Editing an antibody Fv against an XRE-family helix-turn-helix domain

The target is the XRE-family HTH domain of a DNA-binding transcriptional regulator from Eubacterium aggregans: MNSRIKEIRKSLNMTQDEFGKKIGVARNSVASYEIGRRTPTEAIILSICREFRVNEEWFRTGAGDMFIAMNEDEEIAAFCGDLCAGSDPLIAKIVLYYARLSDEDKAFVRRMIEDLGHLVQ

The starting Fv, numbered sequentially along each chain (H: heavy, L: light, target residues unprefixed), is: VH: EVQLEESGPELVKPGASVKISCKASGYTITDYPMNWLRQKPGQGLEWIGWVHGDSTAYNEKFKDKATLTADTSSSIVYMHLSSLTSDDNAVYFCTREDLGIGLDYWGEGTLLTVSS VL: DILMTQTPLSLPVSLGDQASISCRSSQSLLDDKGNNKLEWYLQKPGQSPTLLIYKASNRFSGVPDRFSGSGSGTDFTLKISRVEAEDLGVYYCFQTYSDPLTFGAGTKLEVK

Predicted structure:
């Protein structure tokens, strides 16, 4: 279990300090968990699973996939959050540009995307 | 046989920096955390921090004073102490941690004397 | 920070006596697995400390059975059933429950 904490953090490309802030623990605690020096409490285990959408069975036993699948709405929300944090400035500009289009121009762009979707099927 | 060999005594001037070494033999240093402690003259023990591979943890009191590193190829752990004052006069110990047990092997201690 | 309070600070004994050293922590050292994160160390004069007891009551390898640890939560005791000359020195309790890791002030075991 403890080594899987590092796997989660590395998969999410987070520092120990960033990871600790999300679950309400100090960086030293994350470091201690990762090397097996300390075992997280049940509250911390549940917080990790909830905060990062980790499969609890995988976290405890290694069975199954690391992450719980998101539905489409949840996936979009997570992507938007990442854009607001500056993950991809070019894409953020493209989204803003689309948002500022007239209704007529938005409709044109939507038709183009639909047409492209049919070509790649 | 596990052994921890610390560098010899250091005599330095105020404001200087020092790098204390702890050479480990008889085991693979990436398997066990290395802790550092200090003991001021006539006083008890204080925990400074530990290093384990690329991972470190520090006592907040020493966060801006001490930096711990490990060189796995040479099996040496280092503690860098900066901006030294007479308050840093102490014996500094490296000690191996066996997880779930305790500090099972200790260096001999490095005497640090800061004087003008 | 967890404060570790040792009593007495000085314990004069005659060789062959029983000795008892107390350690109290400012908060519980009992973890979710039922382990007390408390260790006892002996520092003989001019030497580095050595591990005696871990998890409050487990003797470390090579430690004589005249040493025993007991207690849970916040109150811990180290007992020496018959003090020998090689047992003289300063005894420290040490908590590993929470950062920063902290020692007691020490108990000096010395001959009357």
């Amino acid at each position: 279990m403890n080594s899987r904490i590092k796997e989660i953090r590395k998969s999410l490309n987070m520092t120990q300090d960033e990871f600790g802030k999300k679950i309400g623990v100090a960086r030293n605690s994350v470091a201690s968990y990762e090397i097996g020096r300390r075992t997280p409490t049940e509250a911390i285990i549940l917080s990790i699973c909830r905060e990062f959408r980790v499969n609890e069975e995988w976290f405890r036993t290694g069975a199954g996939d690391m992450f719980i699948a998101m539905n489409e709405d949840e996936e979009i929300a997570a992507f938007c959050g990442d854009l607001c944090a500056g993950s991809d400035p070019l894409i953020a500009k493209i989204v803003l540009y689309y948002a500022r289009l007239s209704d007529e121009d938005k409709a044109f762009v939507r038709r183009m995307i639909e047409d492209l979707g049919h070509l790649v099927q | 046989e596990v052994q921890l060999e610390e560098s010899g005594p250091e005599l330095v001037k105020p404001g200087a920096s020092v790098k204390i070494s702890c050479k480990a033999s008889g085991y693979t240093i990436t398997d066990y955390p290395m802790n550092w402690l200090r003991q001021k003259p006539g006083q008890g023990l204080e925990w400074i921090g530990w290093v384990h591979g690329d991972s470190t943890a520090y006592n907040e009191k020493f966060k801006d004073k001490a930096t711990l590193t490990a060189d796995t190829s040479s099996s040496i752990v280092y503690m860098h102490l900066s901006s030294l004052t007479s308050d840093d006069n102490a014996v500094y110990f490296c000690t191996r941690e066996d997880l779930g047990i305790g500090l099972d092997y200790w260096g001999e201690g490095t005497l640090l004397t800061v004087s003008s | 920070d967890i404060l570790m309070t040792q009593t007495p600070l000085s314990l004069p004994v005659s060789l062959g006596d029983q000795a008892s050293i107390s350690c109290r922590s400012s908060q519980s050292l009992l973890d979710d697995k039922g382990n007390n994160k408390l260790e006892w160390y002996l520092q003989k004069p001019g030497q580095s400390p050595t591990l005696l007891i871990y998890k409050a009551s487990n003797r470390f390898s090579g430690v004589p059975d005249r040493f025993s640890g007991s207690g849970s939560g916040t109150d811990f005791t180290l007992k020496i059933s018959r003090v020998e000359a090689e047992d003289l020195g300063v005894y420290y309790c040490f908590q590993t429950y929470s950062d920063p890791l902290t020692f007691g002030a020490g108990t000096k075991l010395e001959v009357k």

Every structure and binding outcome described here is a computational prediction, not a measurement.

The first mutant is H:Ser55→Asn/H:Tyr58→Phe/L:Pro100→Asp. H:Ser55 grazes Gln16, Ala31 and Ile35, H:Tyr58 hydrogen-bonds to Asn28 through its backbone, and L:Pro100 has no lasting contact. The mutant is expected to be a stronger binder and becomes the reference. H:Asn55 hydrogen-bonds to Gln16 and Glu34 and packs against Ala31 and Ile35, while H:Phe58 keeps the backbone bond. L:Asp100 bonds to Asn28, and L:Asp99 shifts its hydrogen bonding from Asn28 to Ser29 and Ser32. The richer polar network probably helps, though no edit can be singled out.

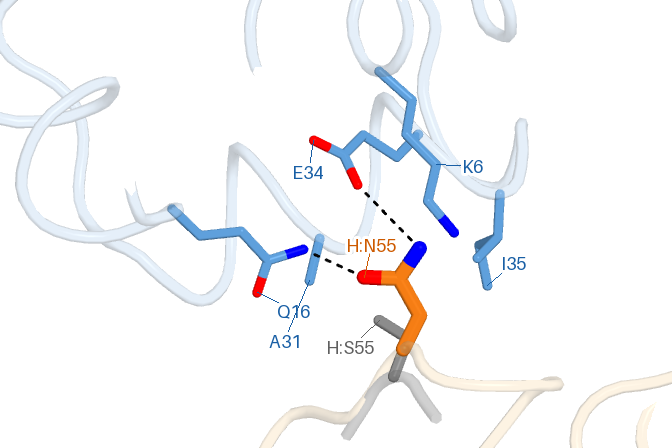
H:Ser55→Asn near Gln16, Ala31, Glu34 and Ile35, with the old side chain gray, the new one orange and target residues blue. Only one of the repeated predictions is pictured each time, with dashes for its possible hydrogen bonds; the discussion ignores those that don't recur across predictions.

Next comes H:Asp54→Ser/L:Thr96→Ser/L:Leu101→Ile. H:Asp54 forms a salt bridge with Lys6, and both light-chain residues brush Arg37. The combination is predicted to be harmless, and the reference stays. The bridge goes, as does the H:Asn55 bond to Glu34, but L:Ile101 packs against Arg37 and the L:Tyr97 backbone bonds to Arg38. Either the lost contacts matter little or the gains offset them.

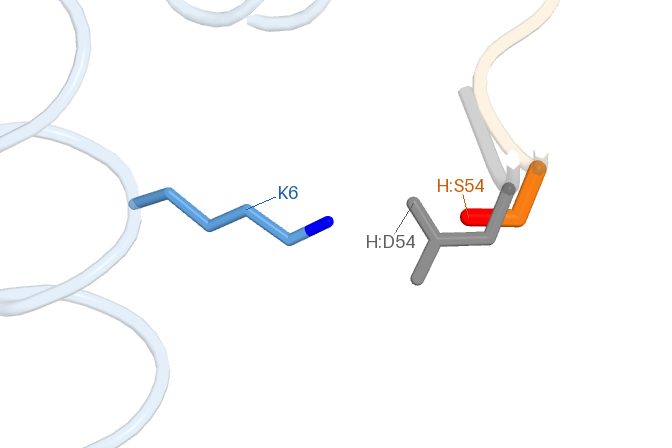
H:Asp54→Ser beside Lys6.

H:Asn55→Trp/H:Thr56→Gly/L:Asp99→Glu alters the asparagine facing Gln16 and Glu34, a threonine whose backbone bonds to Arg27, and an aspartate that engages Asn28, Ser29 and Ser32 and pairs with Arg38. It underperforms badly in silico. No reliable binding mode emerges, so bulk at H:55, flexibility at H:56 and extra length at L:99 are only suspects.

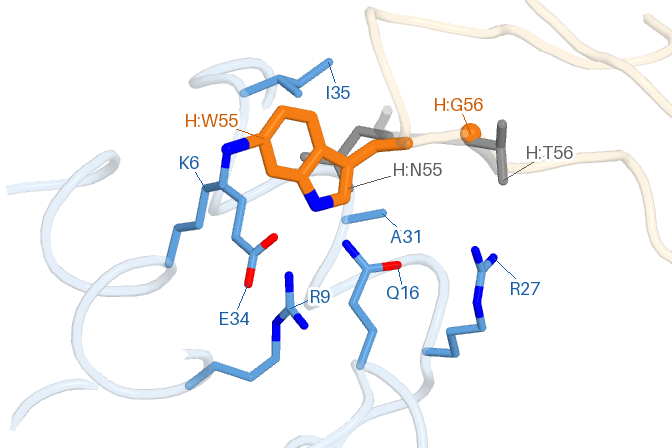
H:Asn55→Trp/H:Thr56→Gly with Gln16, Arg27, Glu34 and Ile35.

In H:His52→Ser/H:Asn55→Met/L:Tyr97→Lys, the histidine rests on Ile35, the asparagine bonds to Gln16 and Glu34, and the tyrosine skims Arg38. A weaker binder is expected. H:Ser52 hardly reaches Ile35, H:Met55 lies against Lys6 and Glu34 without hydrogen bonds, and L:Lys97 puts positive charge near Arg38. Any of these could contribute.

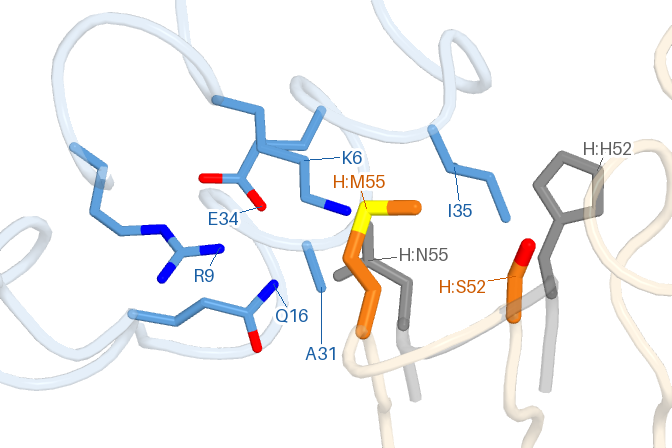
H:His52→Ser/H:Asn55→Met near Lys6, Gln16, Glu34 and Ile35.

H:Gly53→Glu changes a CDR-H2 residue with no persistent target contact. It is predicted to be harmless but is not kept. The glutamate finds no partner either, which presumably explains the indifference.

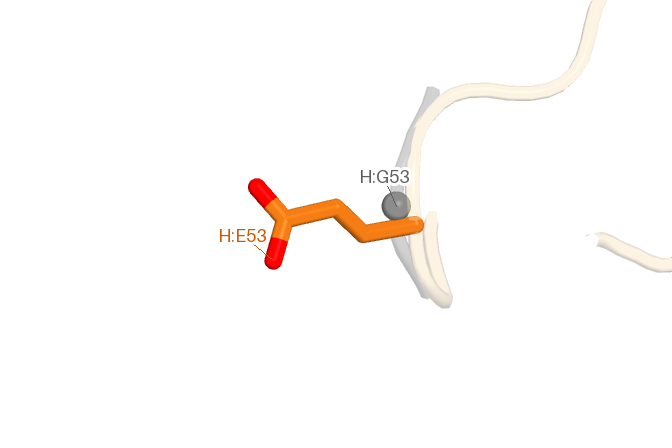
H:Gly53→Glu, with no target residue close enough to draw.

H:Asp54→Glu/H:Ala57→Thr/L:Lys33→Ser replaces the partner of Lys6, an alanine lying against Asn28, and a lysine just touching Thr39. The mutant is expected to be a much weaker binder. The Lys6 bridge and Asn28 packing survive, while the bonds from H:Asn55 to Glu34 and L:Asp100 to Asn28 disappear. A branched residue may fit poorly at H:57, but the contacts do not explain so large a drop.

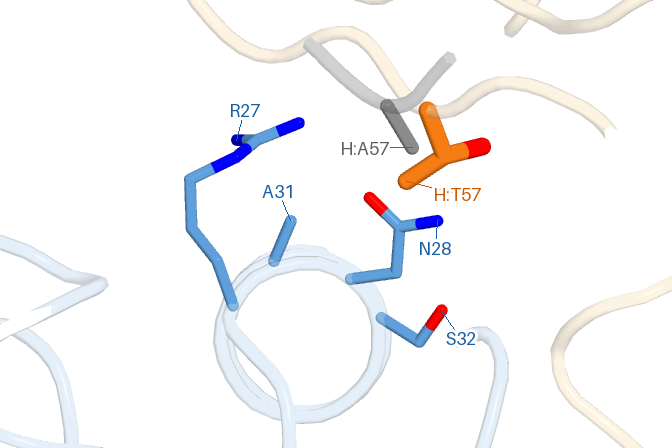
H:Ala57→Thr among Arg27, Asn28, Ala31 and Ser32.

H:Asp54→Gln/H:Glu97→Tyr/L:Asp99→Asn neutralizes the acids paired with Lys6, Arg37 and Arg38, respectively. This is predicted to be very harmful, and the complex cannot be modelled with confidence. Since the Lys6 bridge was lost earlier without net cost, the arginine partners are the likelier cause.

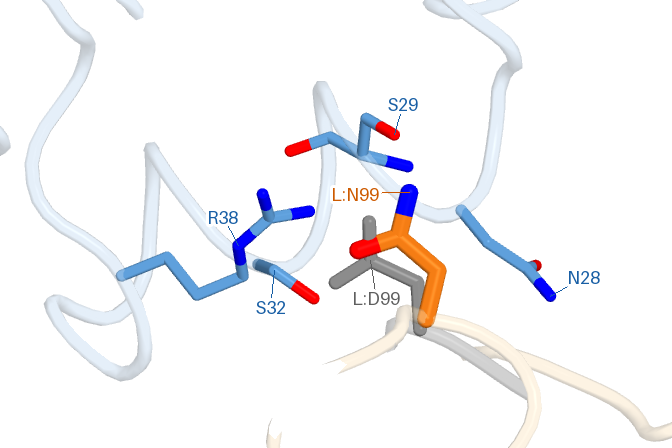
L:Asp99→Asn, laid onto the reference pose, with Asn28, Ser29, Ser32 and Arg38.

H:Thr56→Ser trims a residue that holds Arg27 through its backbone. It performs about the same in silico, leaving the reference in place. Serine keeps that bond, which needs no methyl group. The L:Asp100 bond to Asn28 vanishes at no evident cost.

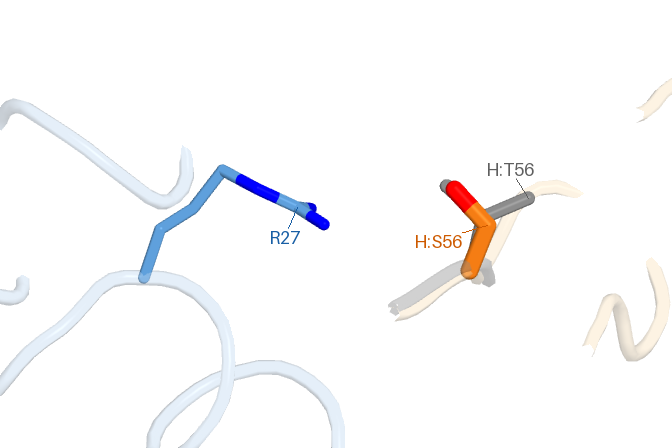
H:Thr56→Ser beside Arg27.

H:Asn55→Tyr puts an aromatic ring where the amide meets Gln16, Glu34, Ala31 and Ile35. On its own, it is predicted to be strongly harmful. The tyrosine packs widely and hydrogen-bonds to Lys6 and Glu34, but the Gln16 bond and the bridge from H:Asp54 to Lys6 are lost. Together with the tryptophan and methionine mutants, this suggests that the site prefers a compact polar residue, however many contacts a large one makes.

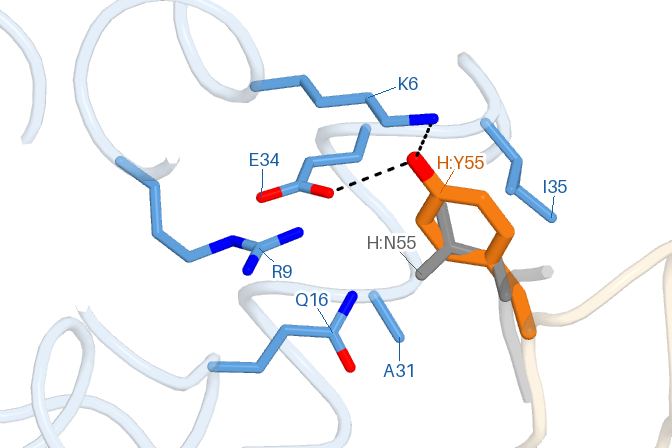
H:Asn55→Tyr among Lys6, Gln16, Glu34 and Ile35.

L:Leu101→Phe enlarges a CDR-L3 residue that only glances off Arg37. It outperforms the reference in silico and takes its place. The ring packs against Arg37, the backbones of L:Thr96 and L:Tyr97 bond to Arg38, and H:Thr56 adds a hydrogen bond to Arg27. An aromatic face suits arginine's flat, charged end, and may help seat the whole loop.

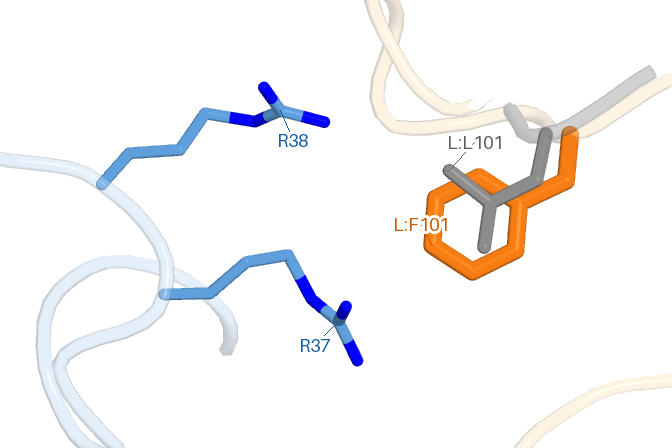
L:Leu101→Phe with Arg37 and Arg38.

L:Thr96→Gln changes a residue whose backbone now bonds to Arg38. The edit is predicted to be harmless and is not adopted. Glutamine retains that bond and adds one to Arg37, perhaps worth little because that arginine is already well engaged.

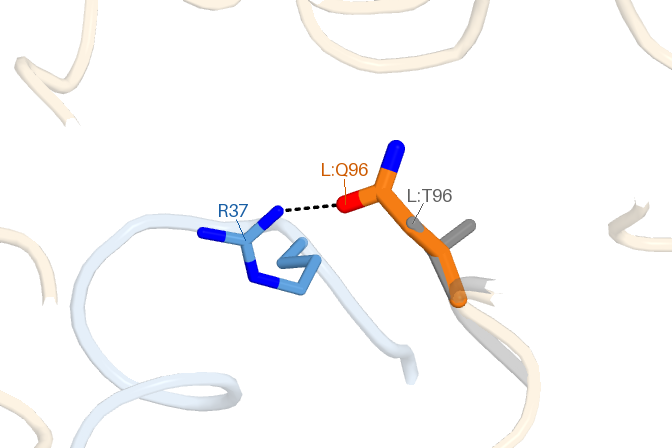
L:Thr96→Gln beside Arg37.

H:Ala57→Leu/H:Leu99→Ile/L:Asp99→Glu involves the alanine against Asn28, a CDR-H3 leucine against Arg37, and the aspartate linking Asn28, Ser29, Ser32 and Arg38. A far weaker binder is expected. L:Glu99 loses Ser29 and the Arg38 salt bridge, and H:Ile99 packs against Ile35 instead of Arg37. H:Leu57 still meets Asn28, but several hydrogen bonds to that residue go. Keeping the charge at L:99 may not suffice if the length changes, though crowding at H:57 is also plausible.

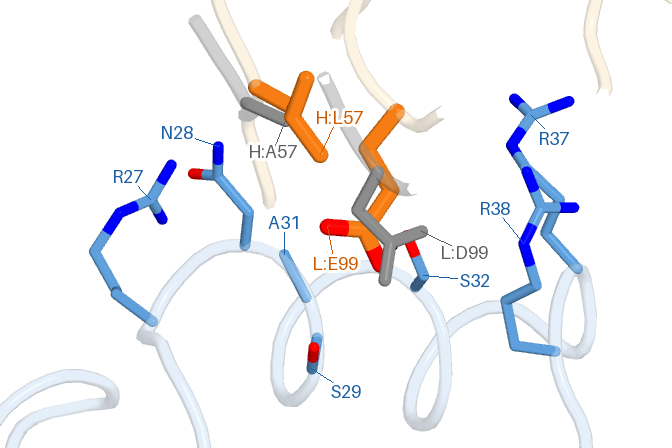
H:Ala57→Leu/L:Asp99→Glu around Asn28, Ser29, Ser32 and Arg38.

H:Pro33→Glu acts on a CDR-H1 proline in light contact with Ile35 and Arg37. The mutant underperforms in silico. The glutamate packs against Ile35 and forms a salt bridge with Arg37, but H:Trp50 loses its packing on that arginine and L:Asp100 its bond to Asn28. A long acid may disturb a site that H:Glu97 already serves.

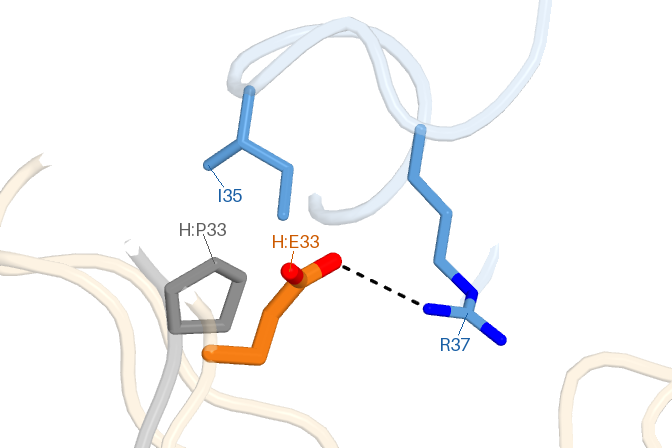
H:Pro33→Glu with Ile35 and Arg37.

H:Pro33→Ser replaces the same lightly touching proline. It is predicted to be harmless, and the reference stands. Serine hydrogen-bonds to Arg37 without displacing H:Trp50, so a small neutral residue seems to fit here.

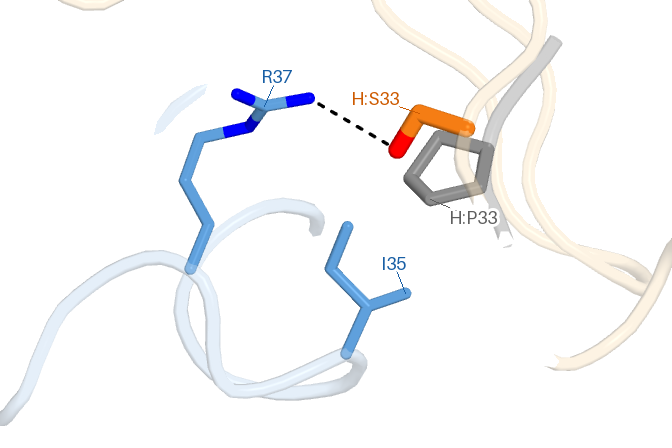
H:Pro33→Ser with Ile35 and Arg37.

H:Asp54→Tyr/H:Phe58→Glu/L:Thr96→Trp changes the Lys6 partner and the residues whose backbones bond to Asn28 and Arg38, respectively. It falls far below the reference in silico. Both backbone bonds persist, H:Glu58 pairs with Arg27, and L:Trp96 packs against Arg37. However, H:Tyr54 loses the target, H:Thr56 gives up a bond to Arg27, and L:Asp99 and L:Asp100 lose bonds to Asn28. The new contacts seem to come at the expense of established ones.

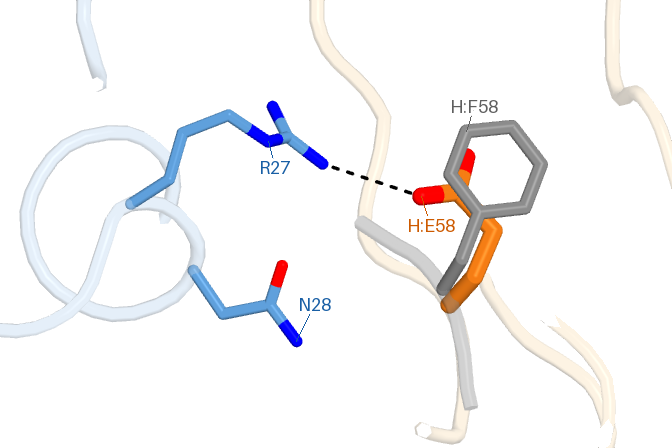
H:Phe58→Glu near Arg27 and Asn28.

In H:His52→Lys/L:Lys37→Tyr/L:Asp100→Tyr, the histidine packs against Ile35, the lysine has no steady contact, and the aspartate bonds to Asn28. The set is predicted to be helpful and becomes the reference. H:Lys52 keeps the Ile35 packing, L:Tyr37 stays off the target, and L:Tyr100 lies against Ala26 and Asn28. Trading a dispensable hydrogen bond for ring packing is a plausible explanation, but the edits were not separated.

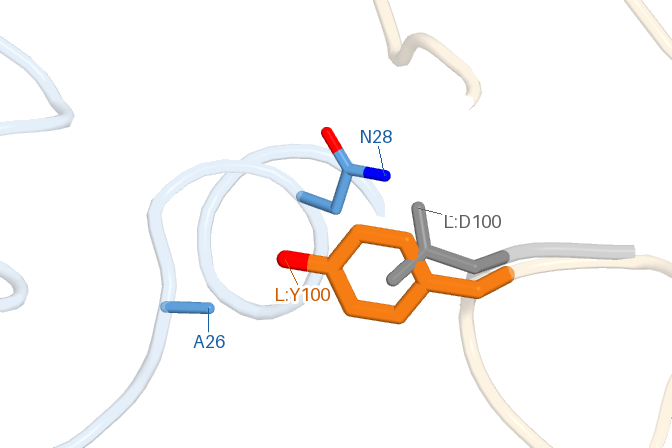
L:Asp100→Tyr with Ala26 and Asn28.

That mutant is the best overall, with a confidently modelled interface, and is expected to be a much stronger binder than the start. It carries H:His52→Lys/H:Ser55→Asn/H:Tyr58→Phe/L:Lys37→Tyr/L:Asp100→Tyr/L:Leu101→Phe, the last being the only one shown to help by itself.

Its sequence is: VH: EVQLEESGPELVKPGASVKISCKASGYTITDYPMNWLRQKPGQGLEWIGWVKGDNTAFNEKFKDKATLTADTSSSIVYMHLSSLTSDDNAVYFCTREDLGIGLDYWGEGTLLTVSS VL: DILMTQTPLSLPVSLGDQASISCRSSQSLLDDKGNNYLEWYLQKPGQSPTLLIYKASNRFSGVPDRFSGSGSGTDFTLKISRVEAEDLGVYYCFQTYSDYFTFGAGTKLEVK

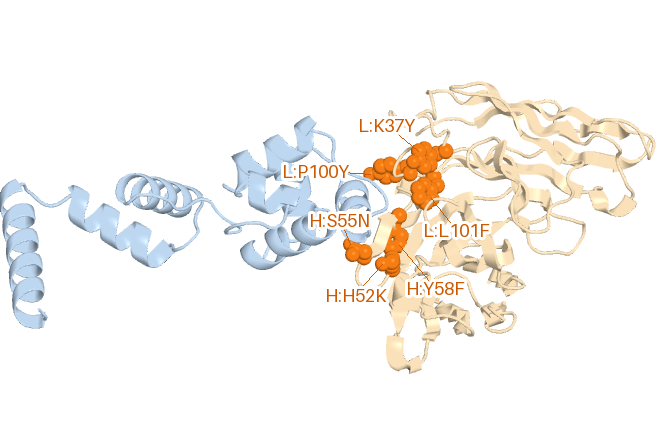
The final complex, with the target pale blue, the binder pale orange and side chains that differ from the start as orange spheres.

The predictions favor a binder that grips the target from Ala26 to Arg38, chiefly through CDR-H2 and CDR-L3. Arg37 wants an acid at H:97 and nonpolar packing from H:Trp50, H:Leu99 and an aromatic ring at L:101. Arg38 takes backbone bonds from L:96 to L:98 and a salt bridge from L:Asp99, whose short side chain also reaches Ser29 and Ser32. Arg27 and Asn28 are held by the backbone of H:56 and H:58, apparently best with alanine at H:57 and a ring at L:100. Ile35 suits a side chain at H:52 long enough to pack, and Gln16 a compact amide at H:55. The Lys6 bridge looks less critical.

The predictions argue against bulk at H:55 and glutamate at H:33 and, less firmly because those edits came in combinations, against enlarging H:57, altering L:Asp99 or removing the acid at H:97. An added salt bridge or hydrogen bond is not in itself enough for a predicted gain.